# Shaping a minibinder for an Ignavibacteriota nucleotidyltransferase

Covering a protein's greasy patches removes water, but nearby charges then need new partners. This site on a nucleotidyltransferase from Ignavibacteriota posed that problem, with leucines and phenylalanines lying among aspartates and an arginine. Structures and outcomes alike came from computer prediction, with nothing measured in a laboratory.

Target: MAEIPDNVKNIIEKLISKLEINQIRIDKAILFGSYAEGKYDEWSDIDLALVSKDFSGSRFYDNLKVLDAALDIDSGISPMTYLPDDFTPDNLFVRDILRKGIQIR

Starting binder: HLTEEEEKKAEKLLFDEFRARIQVKVKMRAMALIRELKENGGSEEELKRLIERIEKAEEKVEKLLEDFPQNEPINIENADKLEERIKKILRAI

Backbone model:
Amino acid sequence: MAEIPDNVKNIIEKLISKLEINQIRIDKAILFGSYAEGKYDEWSDIDLALVSKDFSGSRFYDNLKVLDAALDIDSGISPMTYLPDDFTPDNLFVRDILRKGIQIR
Amino acid sequence: HLTEEEEKKAEKLLFDEFRARIQVKVKMRAMALIRELKENGGSEEELKRLIERIEKAEEKVEKLLEDFPQNEPINIENADKLEERIKKILRAI
């Protein structure tokens, strides 16, 4: 029975704050993967979906920008970036996130 | 209600998202290892050897990703199994 550890919530909020200071407003942040399913250990990634209208739409550029911010906070963060129009259940991966994820924002 | 063609398209989209997710994990692992070595005063030779290990792991991961759609049904269960293998590769760097 896993609740989200307080330190994981804090790590995610620090990342969101850093991105918003840099003019990327986060519309949704959804934790997924092992932390969301309560199946985590010391080696588990913090799998995080970030949805923002302010992303460029270049996944390469957007992912790299978020990775740079995440590295300064915690190297266990594994972010995926989405424009709102791309975060829909037409994508089975996104559908799984929507069904099993824990919405932080 | 999906047709066979729509199911194949959805599976391709699932794989493309999975591949992007794995590539993010590989890059973060590499960046974190390099930063840790530099912060701990790692020598130029130690950095060179770390980069070689990272590159070998990246090649291994890319091979697994290239093979996956050819050898496995593309679904969440099989993607999760492959991800666990990839995590072991990344930990072993």

The 93-residue binder met the target mainly through helix 1, which ran from target L92, past M80, to L71. Helix 3 approached target W43.

## A10S + K25E + A32R

Predicted affinity was far lower with A10S + K25E + A32R, and the starting design was retained. The candidate could not be placed reliably. Binder A10 had touched target L92, while binder K25 had paired with target D45 and D47. A glutamate there plausibly turned attraction into repulsion, although that mutation was not isolated.

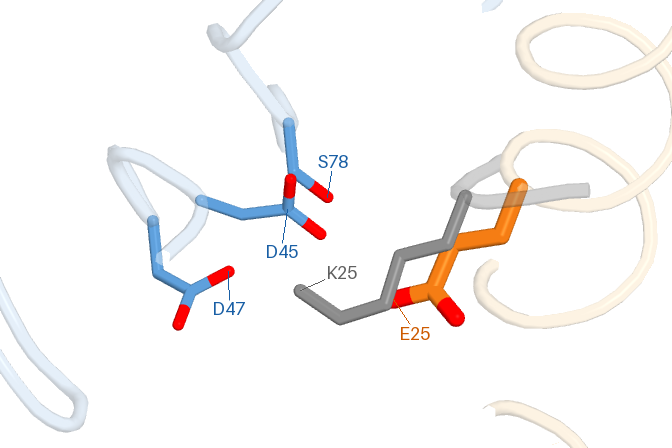
Binder K25E beside target D45, D47 and S78, with the old side chain gray, the new one orange and target residues blue. These views use one predicted model apiece and draw its polar contacts as dashes; a bond that most other predictions lack is treated as absent in the text.

## A32K + I76L

A32K + I76L was predicted to be tolerated, without displacing the starting design. On helix 3, leucine leaned against target D96, which isoleucine had only grazed, while binder K32 found no lasting partner. Binder R35 also lost its salt bridge to target D72.

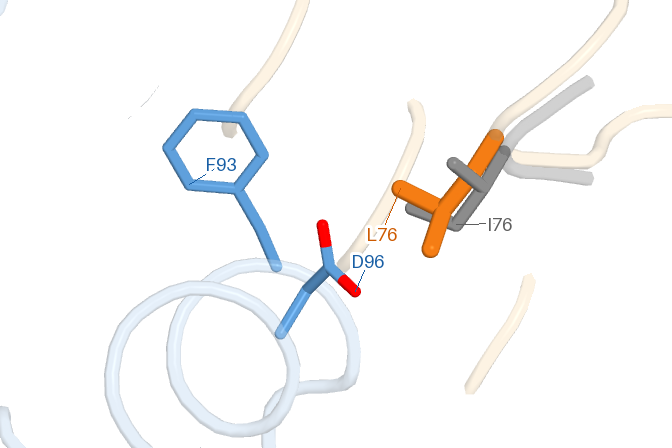
Binder I76L near target F93 and D96.

## R21M + Q70E

R21M + Q70E brought a predicted gain and became the best design so far. Midway along helix 1, methionine kept arginine's contacts with target F32, M80 and F93 but gave up its salt bridge to target D47. A neutral side chain probably suited this hydrophobic cluster, since burying charge is costly. Binder position 70, on helix 2, made no persistent target contact, though its contribution was not separated.

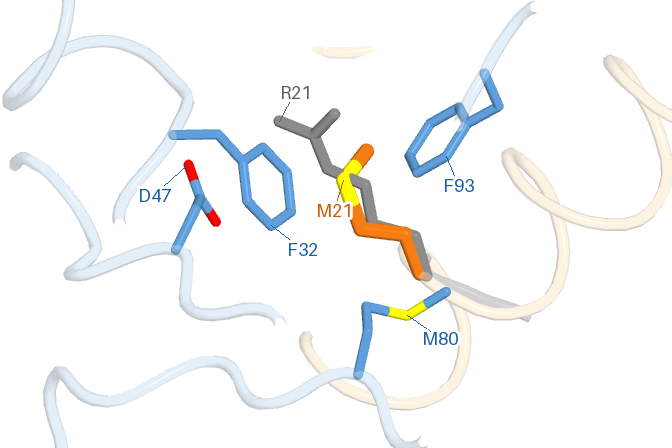
Binder R21M among target F32, D47, M80 and F93.

## F18Q + I76T + K87P

F18Q + I76T + K87P scored far below the best design so far. Binder Q18 gained contact with target F93, but helix 3 lost its contacts with target D96 and W43. Proline lacks the backbone hydrogen a helix needs, so K87P may have distorted that segment.

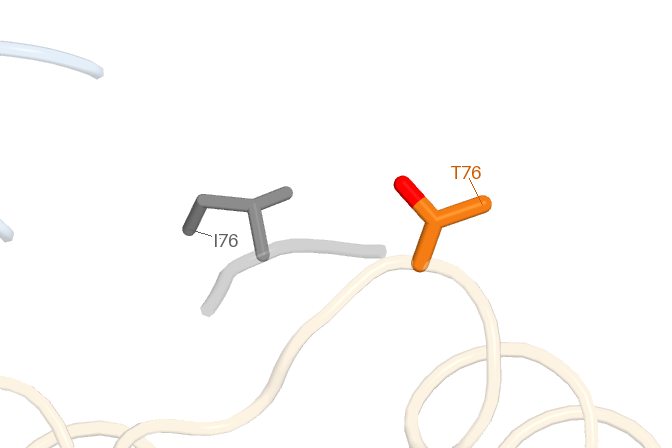
Binder I76T, with the old binder laid onto the new pose and no target residue close enough to draw.

## E17K + A32K

A large predicted loss followed E17K + A32K, and the binding arrangement became uncertain. Binder E17 had formed a salt bridge with target R59 and a hydrogen bond with target Y82. Since A32K had been tolerated earlier, the likelier cause was lysine facing the positive arginine.

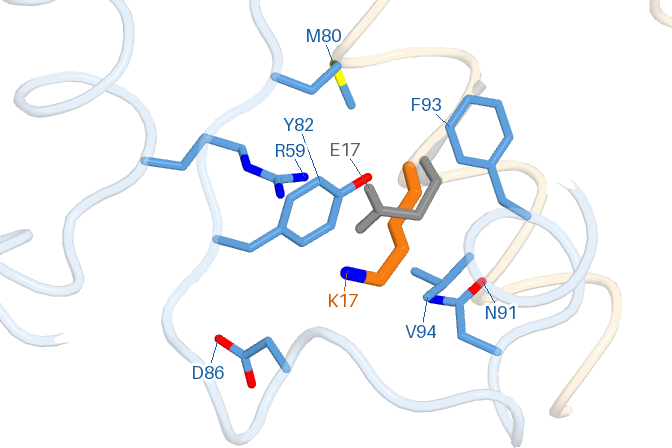
Binder E17K laid onto the earlier pose, near target R59, Y82 and F93.

## F18I + R91D

Predicted affinity hardly moved with F18I + R91D, which was not kept. Binder position 18 no longer brushed target F93, and position 91 left target W43. The tryptophan contact seemed dispensable, although a new hydrogen bond from binder E17 to target N91 may have compensated.

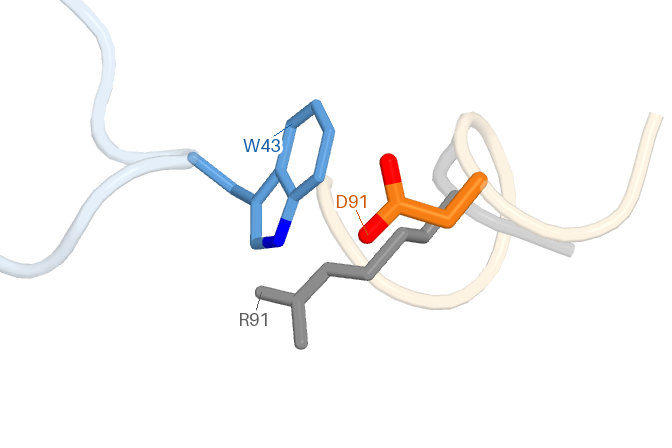
Binder R91D beside target W43.

## E7I + L13Q + K88A

E7I + L13Q + K88A scored about level with the best design so far and was set aside. Binder Q13 rested against target N91 more fully than leucine had, to no evident benefit. Binder positions 7 and 88 had no regular target partner before or after.

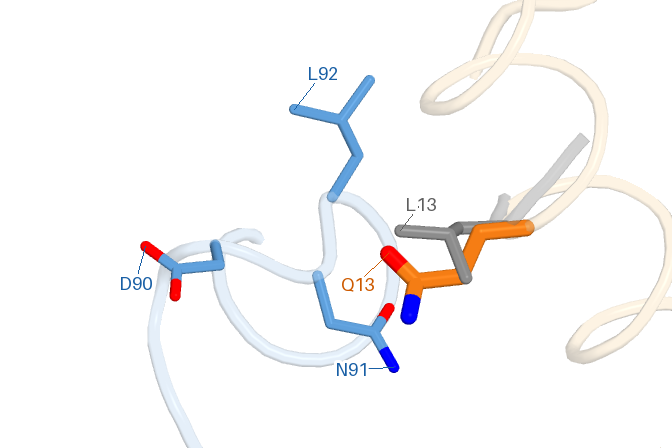
Binder L13Q near target D90, N91 and L92.

## L14Q + V24N

L14Q + V24N was predicted to be damaging. Binder Q14 still touched target L92 and added F93, placing a polar amide against hydrophobic groups, possibly at a cost. Binder N24 exchanged valine's packing against target S78 and P79 for contact with N63 and a hydrogen bond to the P79 backbone. Neither mutation was tested alone.

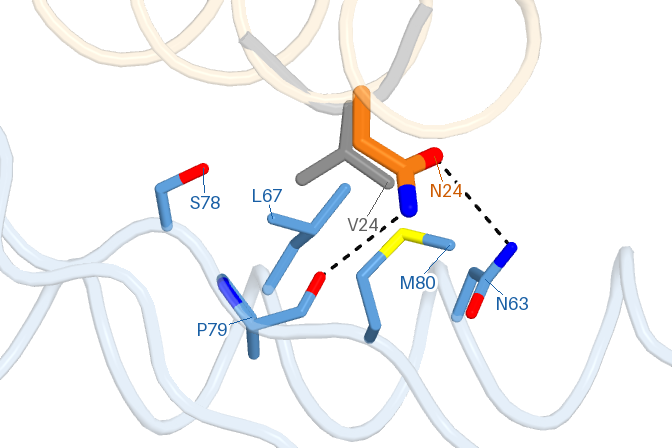
Binder V24N near target N63, S78 and P79.

## E17D + V24A + K87M

E17D + V24A + K87M lowered predicted affinity sharply. Binder D17 still bonded to target R59 and Y82, while A24 only skimmed the surface and M87, like lysine, scarcely reached target D45. Lost packing at binder position 24, or strain from the shorter acid, could have been responsible.

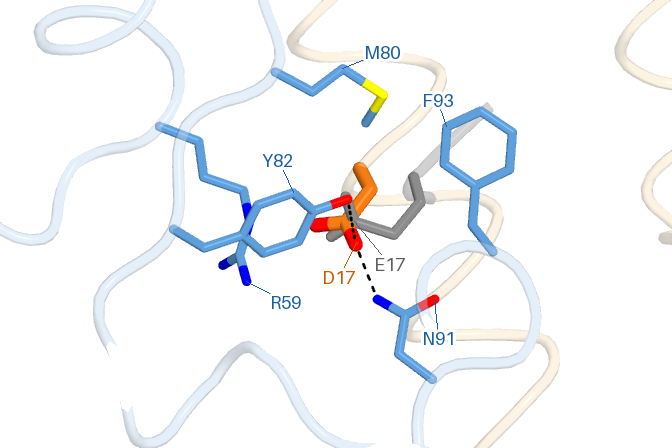
Binder E17D beside target R59, Y82 and N91.

## E17L + K25Y + I76V

E17L + K25Y + I76V produced a large predicted loss, with no dependable model of the complex. Binder positions 17 and 25 both lost their charge, so neither could form its former salt bridges. That probably mattered more than trimming the isoleucine beside target D96.

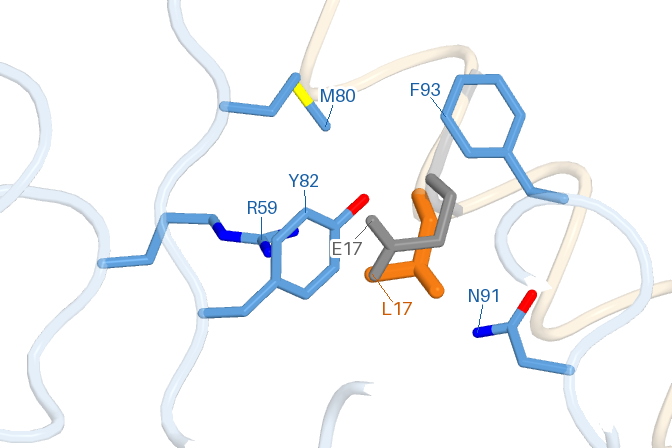
Binder E17L laid onto the earlier pose, near target R59, Y82 and F93.

## L14M + K27F

L14M + K27F was predicted to be neutral and was not carried forward. Binder M14 kept target L92 and added F93, while binder F27 lay against target L67 as lysine had. Lysine's hydrocarbon stem may already have supplied enough packing there.

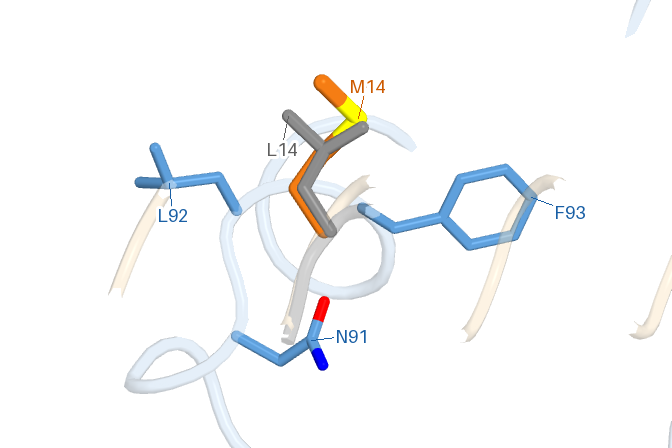
Binder L14M beside target N91, L92 and F93.

## A20M + P69L + I89V

Predicted affinity was higher with A20M + P69L + I89V, making it the best design so far. On helix 1, alanine had scarcely reached target R59 and M80, whereas methionine lay against both, plausibly filling spare space. The other two positions had no stable target contacts, but could have influenced the binder's fold.

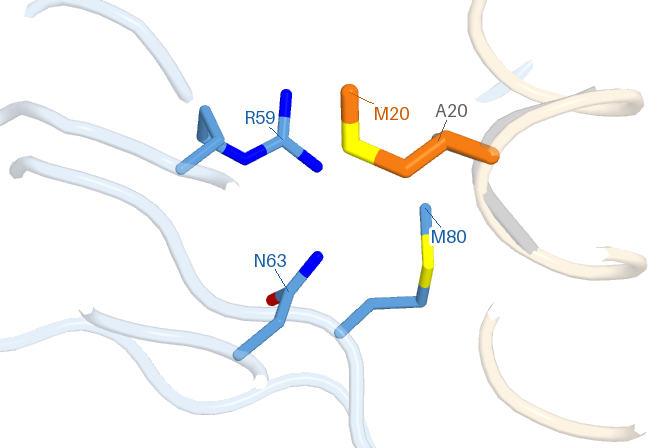
Binder A20M near target R59, N63 and M80.

## A10Q + L13D + V24N

A10Q + L13D + V24N was predicted to be advantageous and was carried forward. Binder Q10 made fuller contact with target L92, while D13 stayed at the fringe of target N91. Binder N24 kept valine's contacts with target N63 and L67 and hydrogen-bonded to the P79 backbone. That bond had also appeared in the losing L14Q + V24N candidate, so the accompanying mutations or the newly present binder M20 probably made the difference.

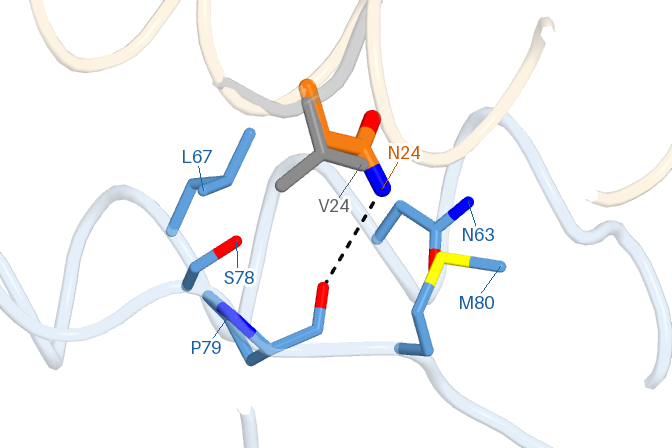
Binder V24N among target N63, L67 and P79.

## Q10G + E17M

Q10G + E17M scored far below the best design so far. Glycine surrendered most of the contact with target L92, and tends to loosen helices. Methionine touched target R59, Y82 and F93 without glutamate's salt bridge or hydrogen bond, suggesting that packing could not replace them.

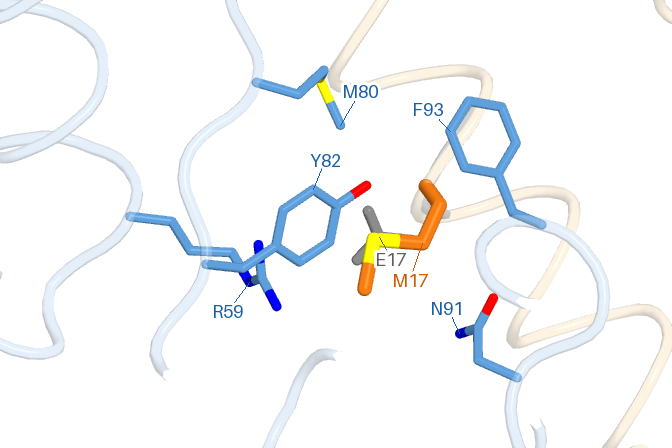
Binder E17M beside target R59, Y82 and F93.

## E17Y + K87L

Predicted affinity fell steeply with E17Y + K87L. Tyrosine hydrogen-bonded to target R59 and spread across target Y82, N91, F93 and V94, but the charge pair was gone. Binder position 87 remained marginal to the interface, making E17Y the likelier cause.

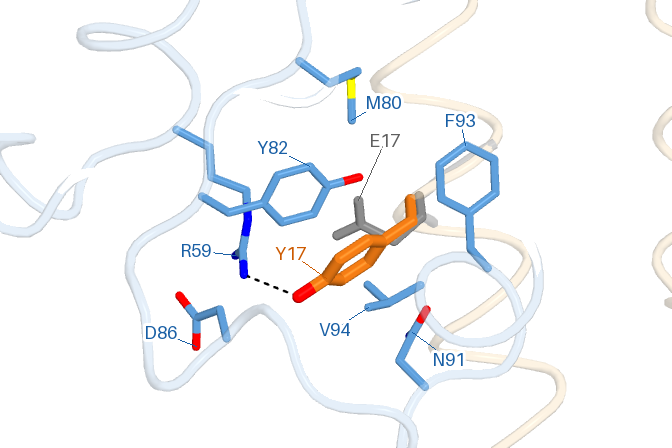
Binder E17Y among target R59, Y82, F93 and V94.

## E17V + M31T + I76F

E17V + M31T + I76F was predicted to be severely damaging, and no trustworthy placement emerged. Valine removed the acid facing target R59, and the other mutations replaced side chains that had touched target L71 and D96. Their shares of the loss could not be separated.

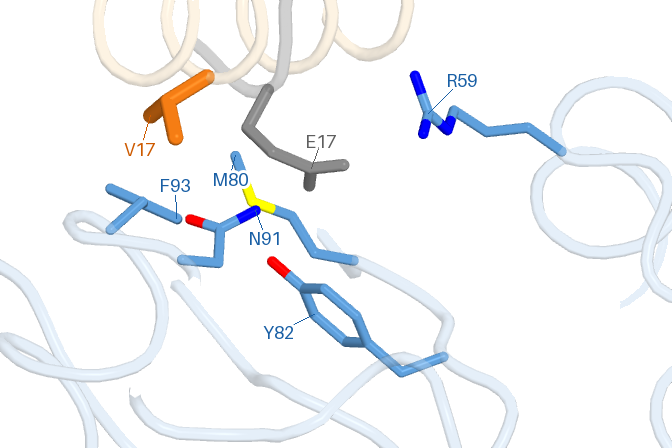
Binder E17V laid onto the earlier pose, near target R59, Y82 and F93.

## The resulting design and what the target favored

The best design overall carried A10Q + L13D + A20M + R21M + V24N + P69L + Q70E + I89V. Its predicted affinity was far above the starting binder's, and its interface was modelled with confidence.

Final binder: HLTEEEEKKQEKDLFDEFRMMIQNKVKMRAMALIRELKENGGSEEELKRLIERIEKAEEKVEKLLEDFLENEPINIENADKLEERIKKVLRAI

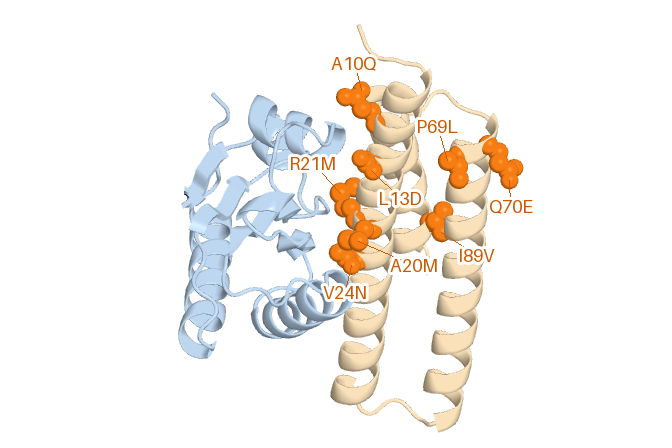
The final complex, with the target pale blue, the binder pale orange and side chains that differ from the start as orange spheres.

The predictions favored a hydrophobic center on helix 1, flanked by matched charges. Binder M20 and M21 covered the patch around target M80, binder E17 paired with target R59, and binder K25 paired with target D45 and D47. Farther out, binder L14 met target L92, and binder M28 and M31 met target L71. Asparagine at binder position 24 offered a hydrogen bond to the target backbone, with a value that appeared to depend on context.

The predictions argued against replacing binder E17 or K25: every candidate that did so fared far worse, although each carried other mutations too. Proline within helix 3, glutamine at position 14 and alanine at position 24 were also suspect. Binder positions 13, 27, 32 and 91 accepted quite different side chains, making them the safer places for variation.